Mutating a minibinder against alkylmercury lyase

The binder covers a patch of alkylmercury lyase, from an unclassified Pseudogymnoascus, that consists mostly of loops with a little helix at the edges. It is a 65-residue minibinder, and it meets this surface with its first two helices.

Target sequence: MASPKTIQIQLLYIHDCPLVEAVRAALAASLAGTHVPVTVTETMCDCSSPTLLVNGSDVTGRLRMSTTELSCRLDLPTKEQISAAIRGLDSTSRQH

Starting binder: SYERRYQQAVAQIEAAVAKVKSPAKIKRWIRAFRRDVRNFLKPNDPKLARKGERFLDRIERRHFN

A model of the two together, with the target as the first chain:
Amino acid sequence: MASPKTIQIQLLYIHDCPLVEAVRAALAASLAGTHVPVTVTETMCDCSSPTLLVNGSDVTGRLRMSTTELSCRLDLPTKEQISAAIRGLDSTSRQH
Amino acid sequence: SYERRYQQAVAQIEAAVAKVKSPAKIKRWIRAFRRDVRNFLKPNDPKLARKGERFLDRIERRHFN
């Protein structure tokens, strides 16, 4: 009960990422509409930036392609994708 | 789709570039974006990848001659 209820959210980004604030804003807006316990961790790393994970899954559906190669991505998560991932709305149409 | 989120990201990049006054930072951003365009976008949507390259070239010319 306690473990599956707490949603783990990870925001991964590179130093000085120009897009991370847009993702932070989208995440904050999504969290304002939820009552489920969440834990948010931000990690600065050499990665595809920004990447937002909900329980280890990229909310955009993109698989992680590189663990060490620094890049900036053009497929940003939307508020709707984040909200759906938090509430599991995509899981009602397919098993994740 | 990639196109809709591409247009959103482009708008955010333009806004960020307009605010920053560091050519070195802009050059680093361009390099990082170009890497993602080539590694992710090109295999999945080559026509959009070409648009992404042209957009990044335009930013580079605007700021670096």

Every structure here is a computed model, and every verdict on binding is a prediction, not a measurement. Each trial makes one mutation in the current lead, initially the starting binder, and is compared with that lead.

1. What does A to G at position 9, in the binder's first helix, do? Computed binding is essentially unchanged. A9 rests on the target's L74 and L76, which glycine only grazes. The binder's Q12 and I13 pick up contacts with the target's L19 and L74, perhaps making up for the missing methyl group. The lead keeps A9.

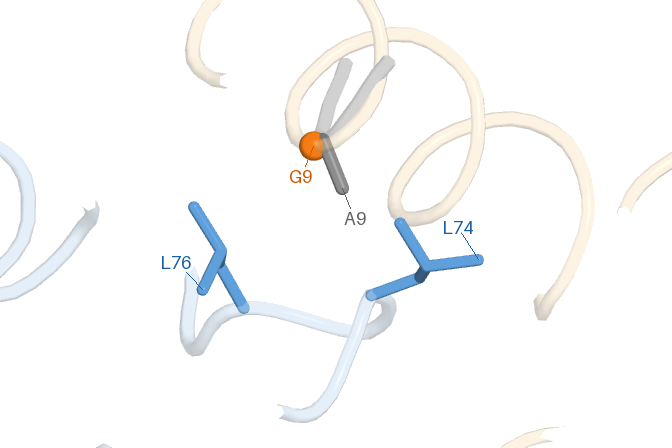
A to G at position 9 near L74 and L76, with the old side chain gray, the new one orange and target residues blue. These views use one predicted model apiece and draw its polar contacts as dashes; some don't hold up in repeat predictions, and the text doesn't count them.

2. How does R to Q at position 5, a turn earlier, fare? Predicted affinity rises sharply. Arginine lies against only the target's D75, while glutamine also reaches L76 and Q81 and hydrogen-bonds to Q81. Next door, the binder's Y6 gains a backbone hydrogen bond with the target's L74. The shorter, neutral side chain seems to let this helix settle in, and the variant becomes the current lead.

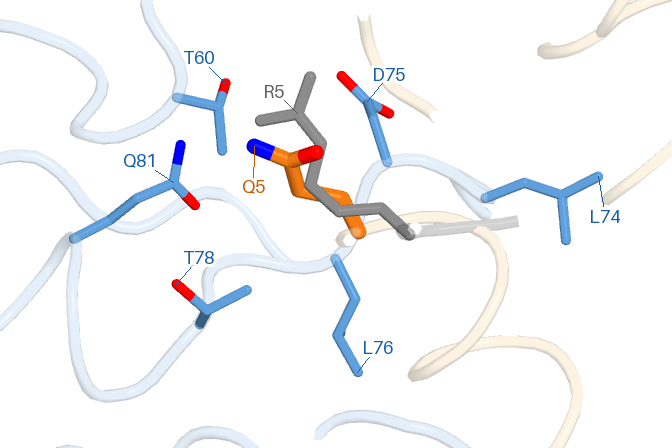
R to Q at position 5, with target residues including D75, L76 and Q81.

3. What about D to E at position 36, in the second helix? It scores below the current lead and is dropped. Glutamate keeps the hydrogen bond to the target's S48 and the salt bridge to R62, and adds a hydrogen bond to S71. However, the binder's Q5 loses its bond to Q81, and its V37 leaves L74. The extra methylene may nudge the rest of the interface out of place.

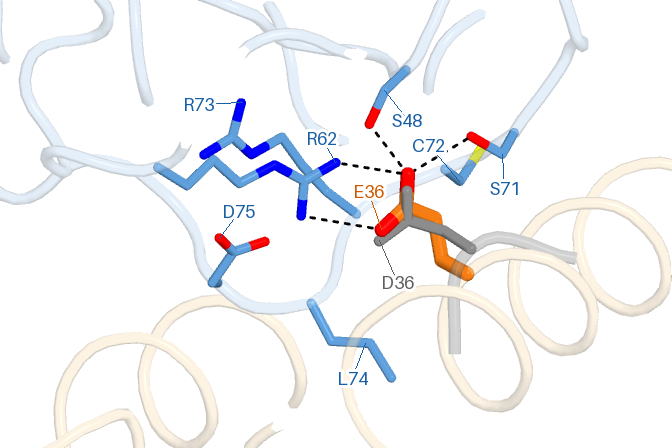
D to E at position 36, with target residues including S48, R62 and S71.

4. What happens with Y to E at position 6? Computed binding goes down, so Y6 stays. Tyrosine lies against the target's L74, whereas glutamate hardly reaches it and lacks the backbone hydrogen bond. The binder's V37 also loses L74, and other contacts along the first helix shift. A carboxylate is probably a poor substitute for an aromatic ring beside a leucine.

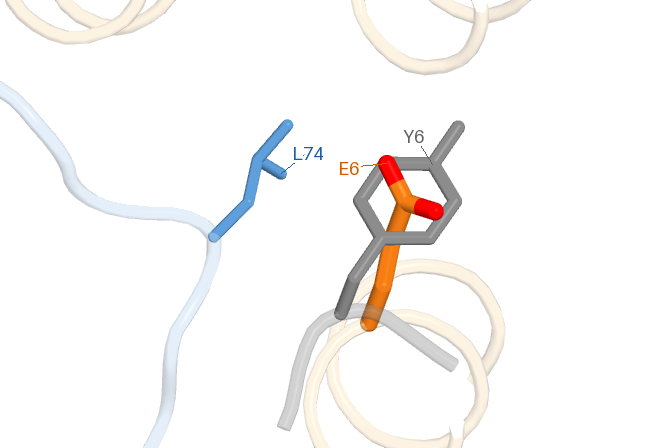
Y to E at position 6, beside the target's L74.

5. Where does Q to N at position 8 take the design? The variant is expected to be a stronger binder, and it becomes the current lead. Glutamine touches the target's T78. Asparagine, one carbon shorter, instead sits against L76 and hydrogen-bonds to the backbone of L76 and P77, while the binder's Q5 gains a backbone bond to L76. The amide appears well placed for this loop.

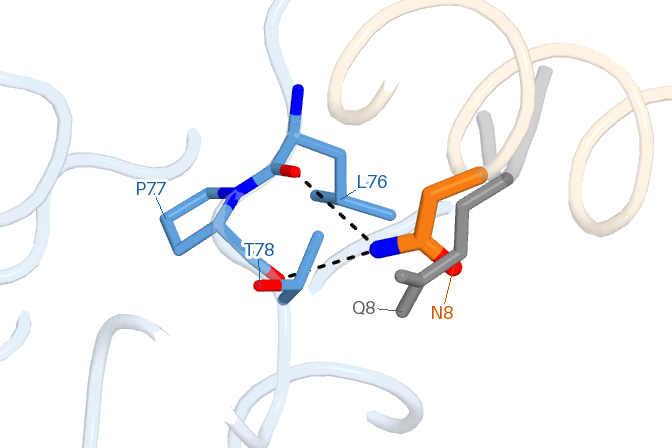
Q to N at position 8, with the target's L76, P77 and T78.

6. How does Y to M at position 6 compare? Predicted affinity falls steeply, and the mutation is discarded. Methionine still touches the target's L74, but the backbone bond there disappears, as do the bonds from the binder's Q5 and N8 to L76. Hydrophobic character alone is apparently not enough. Taken with the glutamate result, this suggests the rigid ring helps seat the first helix.

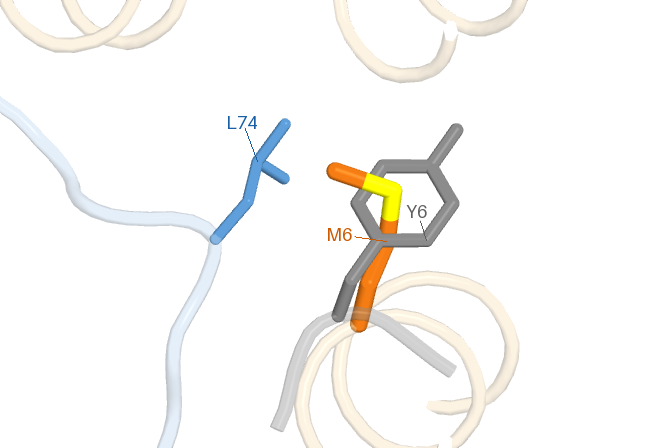
Y to M at position 6, next to the target's L74.

7. What is the effect of N to L at position 8? It scores about level with the current lead, which keeps N8. Leucine gives up the hydrogen bonds to the target's L76 and P77 and leans on T78, while the binder's R4 and A9 gain contacts with T78 and L76. Packing seems able to stand in for hydrogen bonding here.

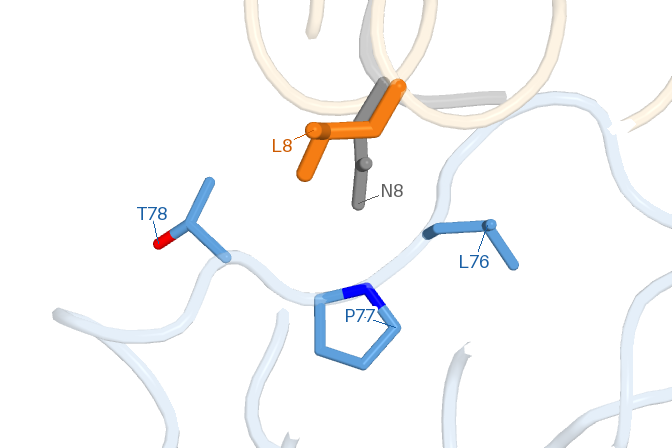
N to L at position 8, alongside the target's L76, P77 and T78.

8. What comes of I to E at position 13, further along the first helix? The variant is expected to be a much weaker binder and is set aside. Isoleucine makes a hydrophobic contact with the target's L19, and with glutamate the model finds no reliable placement for the binder. The likely reason is the cost of putting a charge against that nonpolar patch.

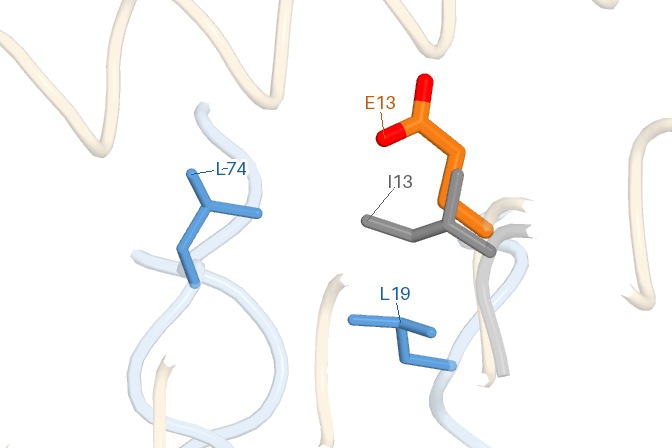
I to E at position 13, with the variant laid onto the earlier design's pose near the target's L19 and L74.

9. How does the design respond to D to G at position 36? Computed binding drops a long way, so D36 stays. Glycine only brushes the target's S71 and C72, forfeiting the S48 hydrogen bond and R62 salt bridge, and the first helix loses bonds to L76. Aspartate's polar contacts seem to outweigh its nearness to the target's like-charged D75. Glycine may also loosen the helix.

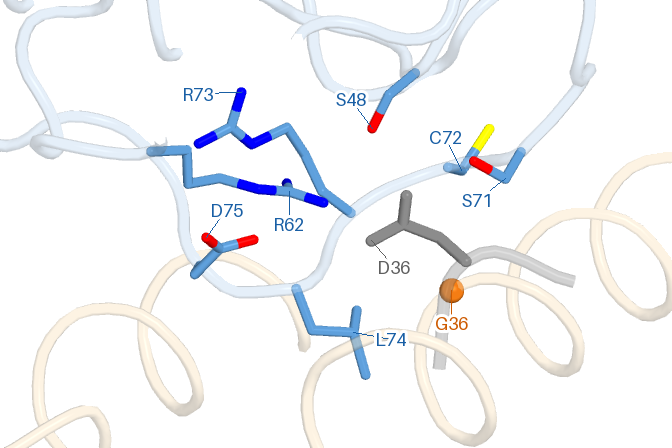
D to G at position 36, with target residues including S48, R62, S71 and C72.

10. What does R to M at position 35, the neighboring residue, change? Predicted affinity falls, and the lead is unchanged. Arginine lies along the target's E69 and hydrogen-bonds to the backbone of L70. Methionine touches E69 and S71, but it cannot donate that bond and offers no positive charge near the glutamate, which may account for the decline.

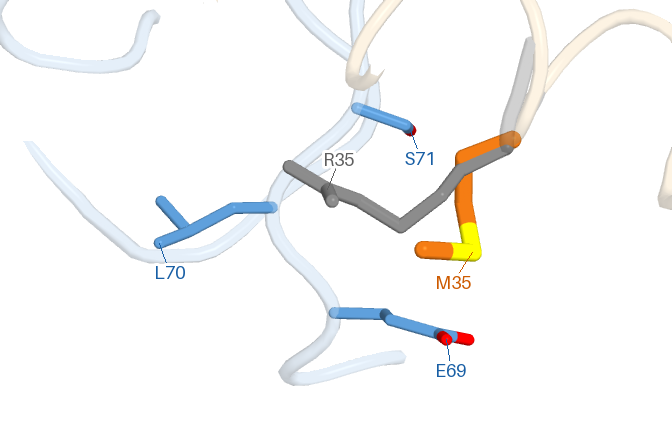
R to M at position 35, with the target's E69, L70 and S71.

11. And R to S at position 35? This variant scores below the current lead too, so R35 remains. Serine hydrogen-bonds to the target's E69 but makes no bond to the L70 backbone. Methionine offers length and serine polarity, yet the site seems to want both, as arginine provides.

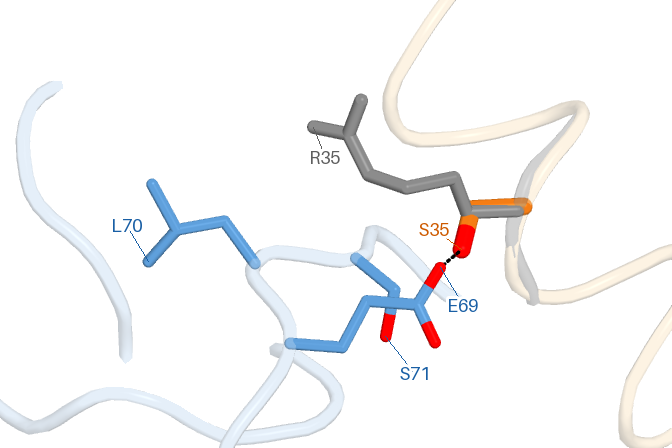
R to S at position 35, facing the target's E69, L70 and S71.

12. With N8 now in place, what does Q to R at position 5 do? Computed binding goes down heavily, and Q5 is kept. Arginine forms a salt bridge with the target's D75 and touches T60, but loses the hydrogen bond to Q81. The binder's Y6 and N8 also lose their bonds to L74 and L76. As in the second trial, glutamine seems the better fit, even against a salt bridge.

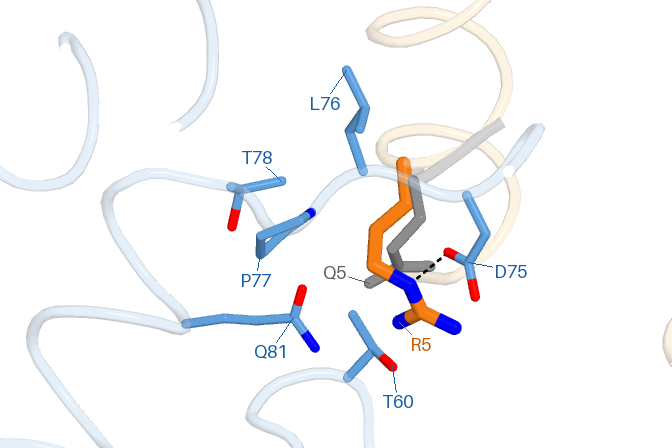
Q to R at position 5, with target residues including T60, D75, L76 and Q81.

13. How does A to L at position 32, in the second helix, turn out? Predicted affinity rises, making this the current lead. Leucine keeps alanine's contacts with the target's S71 and C72, including the backbone bond to C72, and extends to L70. That added hydrophobic contact is a plausible cause. The binder's R28 also gains a bond to the target's H15 backbone, while Y6 loses its bond to L74, which suggests that bond is dispensable.

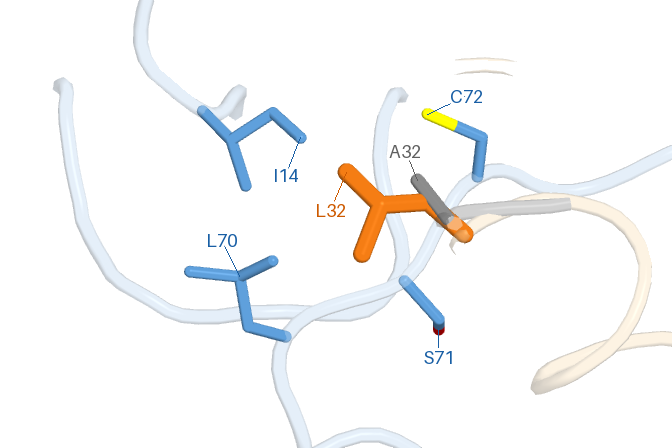
A to L at position 32, with the target's I14, L70, S71 and C72.

14. What follows from W to E at position 29, one turn back? The variant scores far below the current lead and is rejected. Tryptophan covers the target's P18 and hydrogen-bonds to the backbone of D16. With glutamate, no dependable binding arrangement emerges. It has neither the ring nor the hydrogen-bond donor, and D16 may repel it.

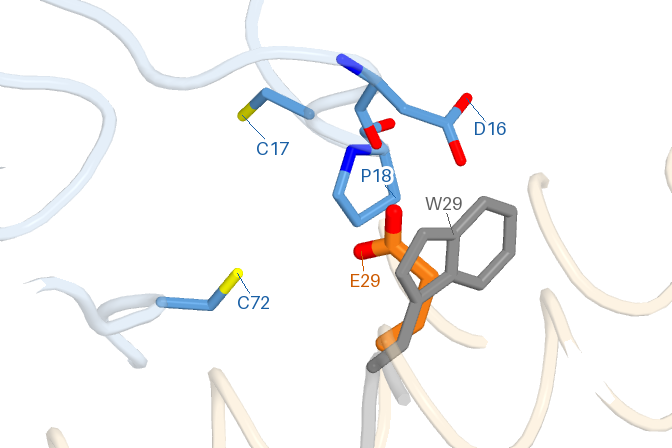
W to E at position 29, with the variant laid onto the earlier design's pose near the target's D16 and P18.

15. What about W to V at position 29? It is expected to be a far weaker binder, so W29 stays. Valine still touches the target's P18 but cannot bond to D16, and the binder's K25 loses its salt bridge to that residue. Both replacements suggest that the indole's size and its NH group help hold this loop.

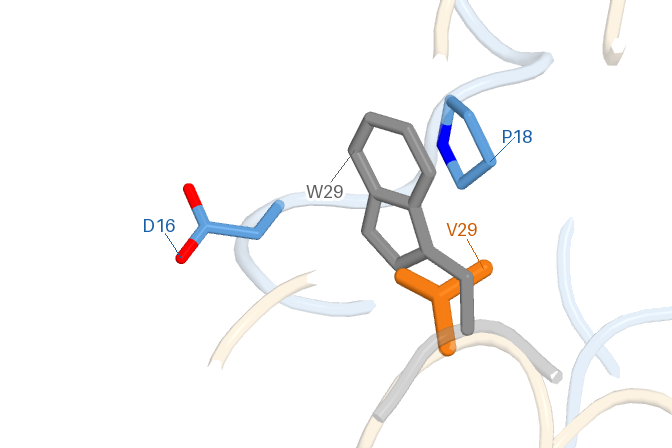
W to V at position 29, with the target's D16 and P18.

16. What does K to R at position 47, in the third helix, do? Predicted affinity stays about where it is, and the lead keeps K47. Neither side chain makes lasting contact with the target, and the charge is the same, so the interface has little reason to change.

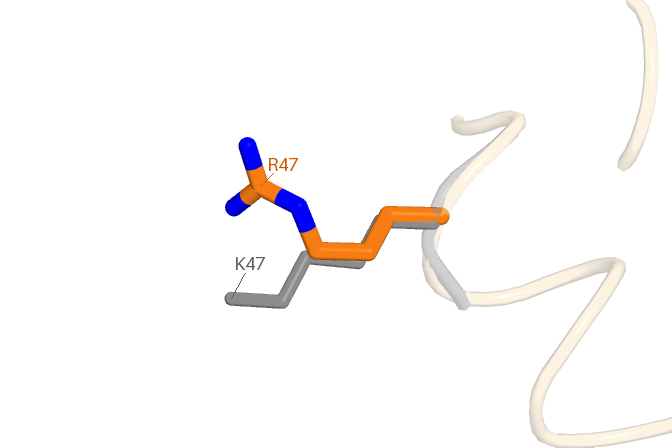
K to R at position 47, with no target residue close enough to draw.

17. How does F to E at position 33, in the second helix, play out? Computed binding falls dramatically, and F33 is retained. Phenylalanine nestles among the target's P18, L19, C72, R73 and L74. The glutamate variant adopts a different pose, with salt bridges to R62 and R64 and a backbone hydrogen bond to L74, but close to the like-charged D75. These polar contacts apparently cannot replace a well-packed ring.

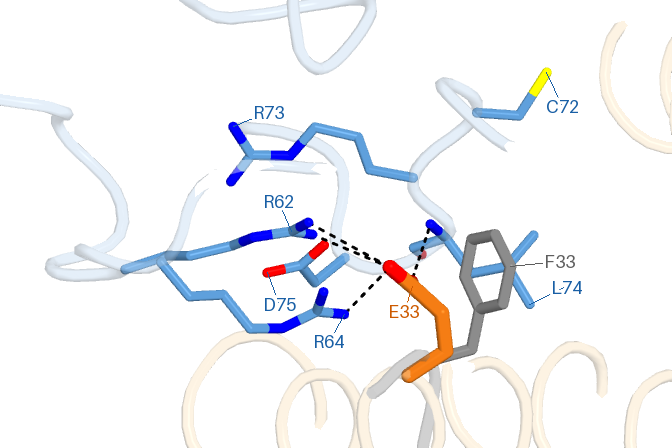
F to E at position 33, with the old binder laid onto the new pose and target residues including R62, R64, L74 and D75.

The best design carries three mutations: R to Q at position 5, Q to N at position 8 and A to L at position 32. It scores far above the starting binder, and its interface is modeled with confidence.

Final binder: SYERQYQNAVAQIEAAVAKVKSPAKIKRWIRLFRRDVRNFLKPNDPKLARKGERFLDRIERRHFN

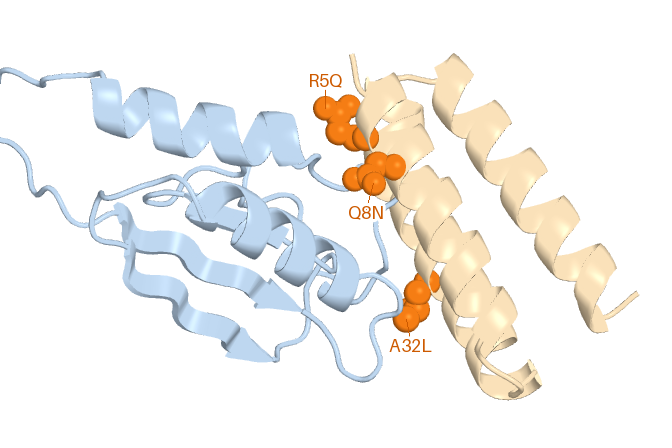
The whole final complex, with the target pale blue, the binder pale orange and the side chains that differ from the start as orange spheres.

The predictions favor a binder that covers the target's P18, L19 and L74 with large hydrophobic side chains: tyrosine at position 6, isoleucine at 13, tryptophan at 29 and phenylalanine at 33. Leucine at 32 extends that cover to the target's L70.

Around this core, they favor polar side chains of the right length. That means glutamine at position 5 for the target's Q81, arginine at 35 for E69 and the L70 backbone, and aspartate at 36 for S48 and R62. Position 8 takes asparagine or leucine, and positions 9 and 47 tolerate the small changes tried.

The changes to avoid are glutamate at the hydrophobic positions, smaller nonpolar replacements for Y6 or W29, arginine at 5, and lengthening or removing the side chain at 36. In these models, a new salt bridge or hydrogen bond is no gain if it unsettles the contacts around it.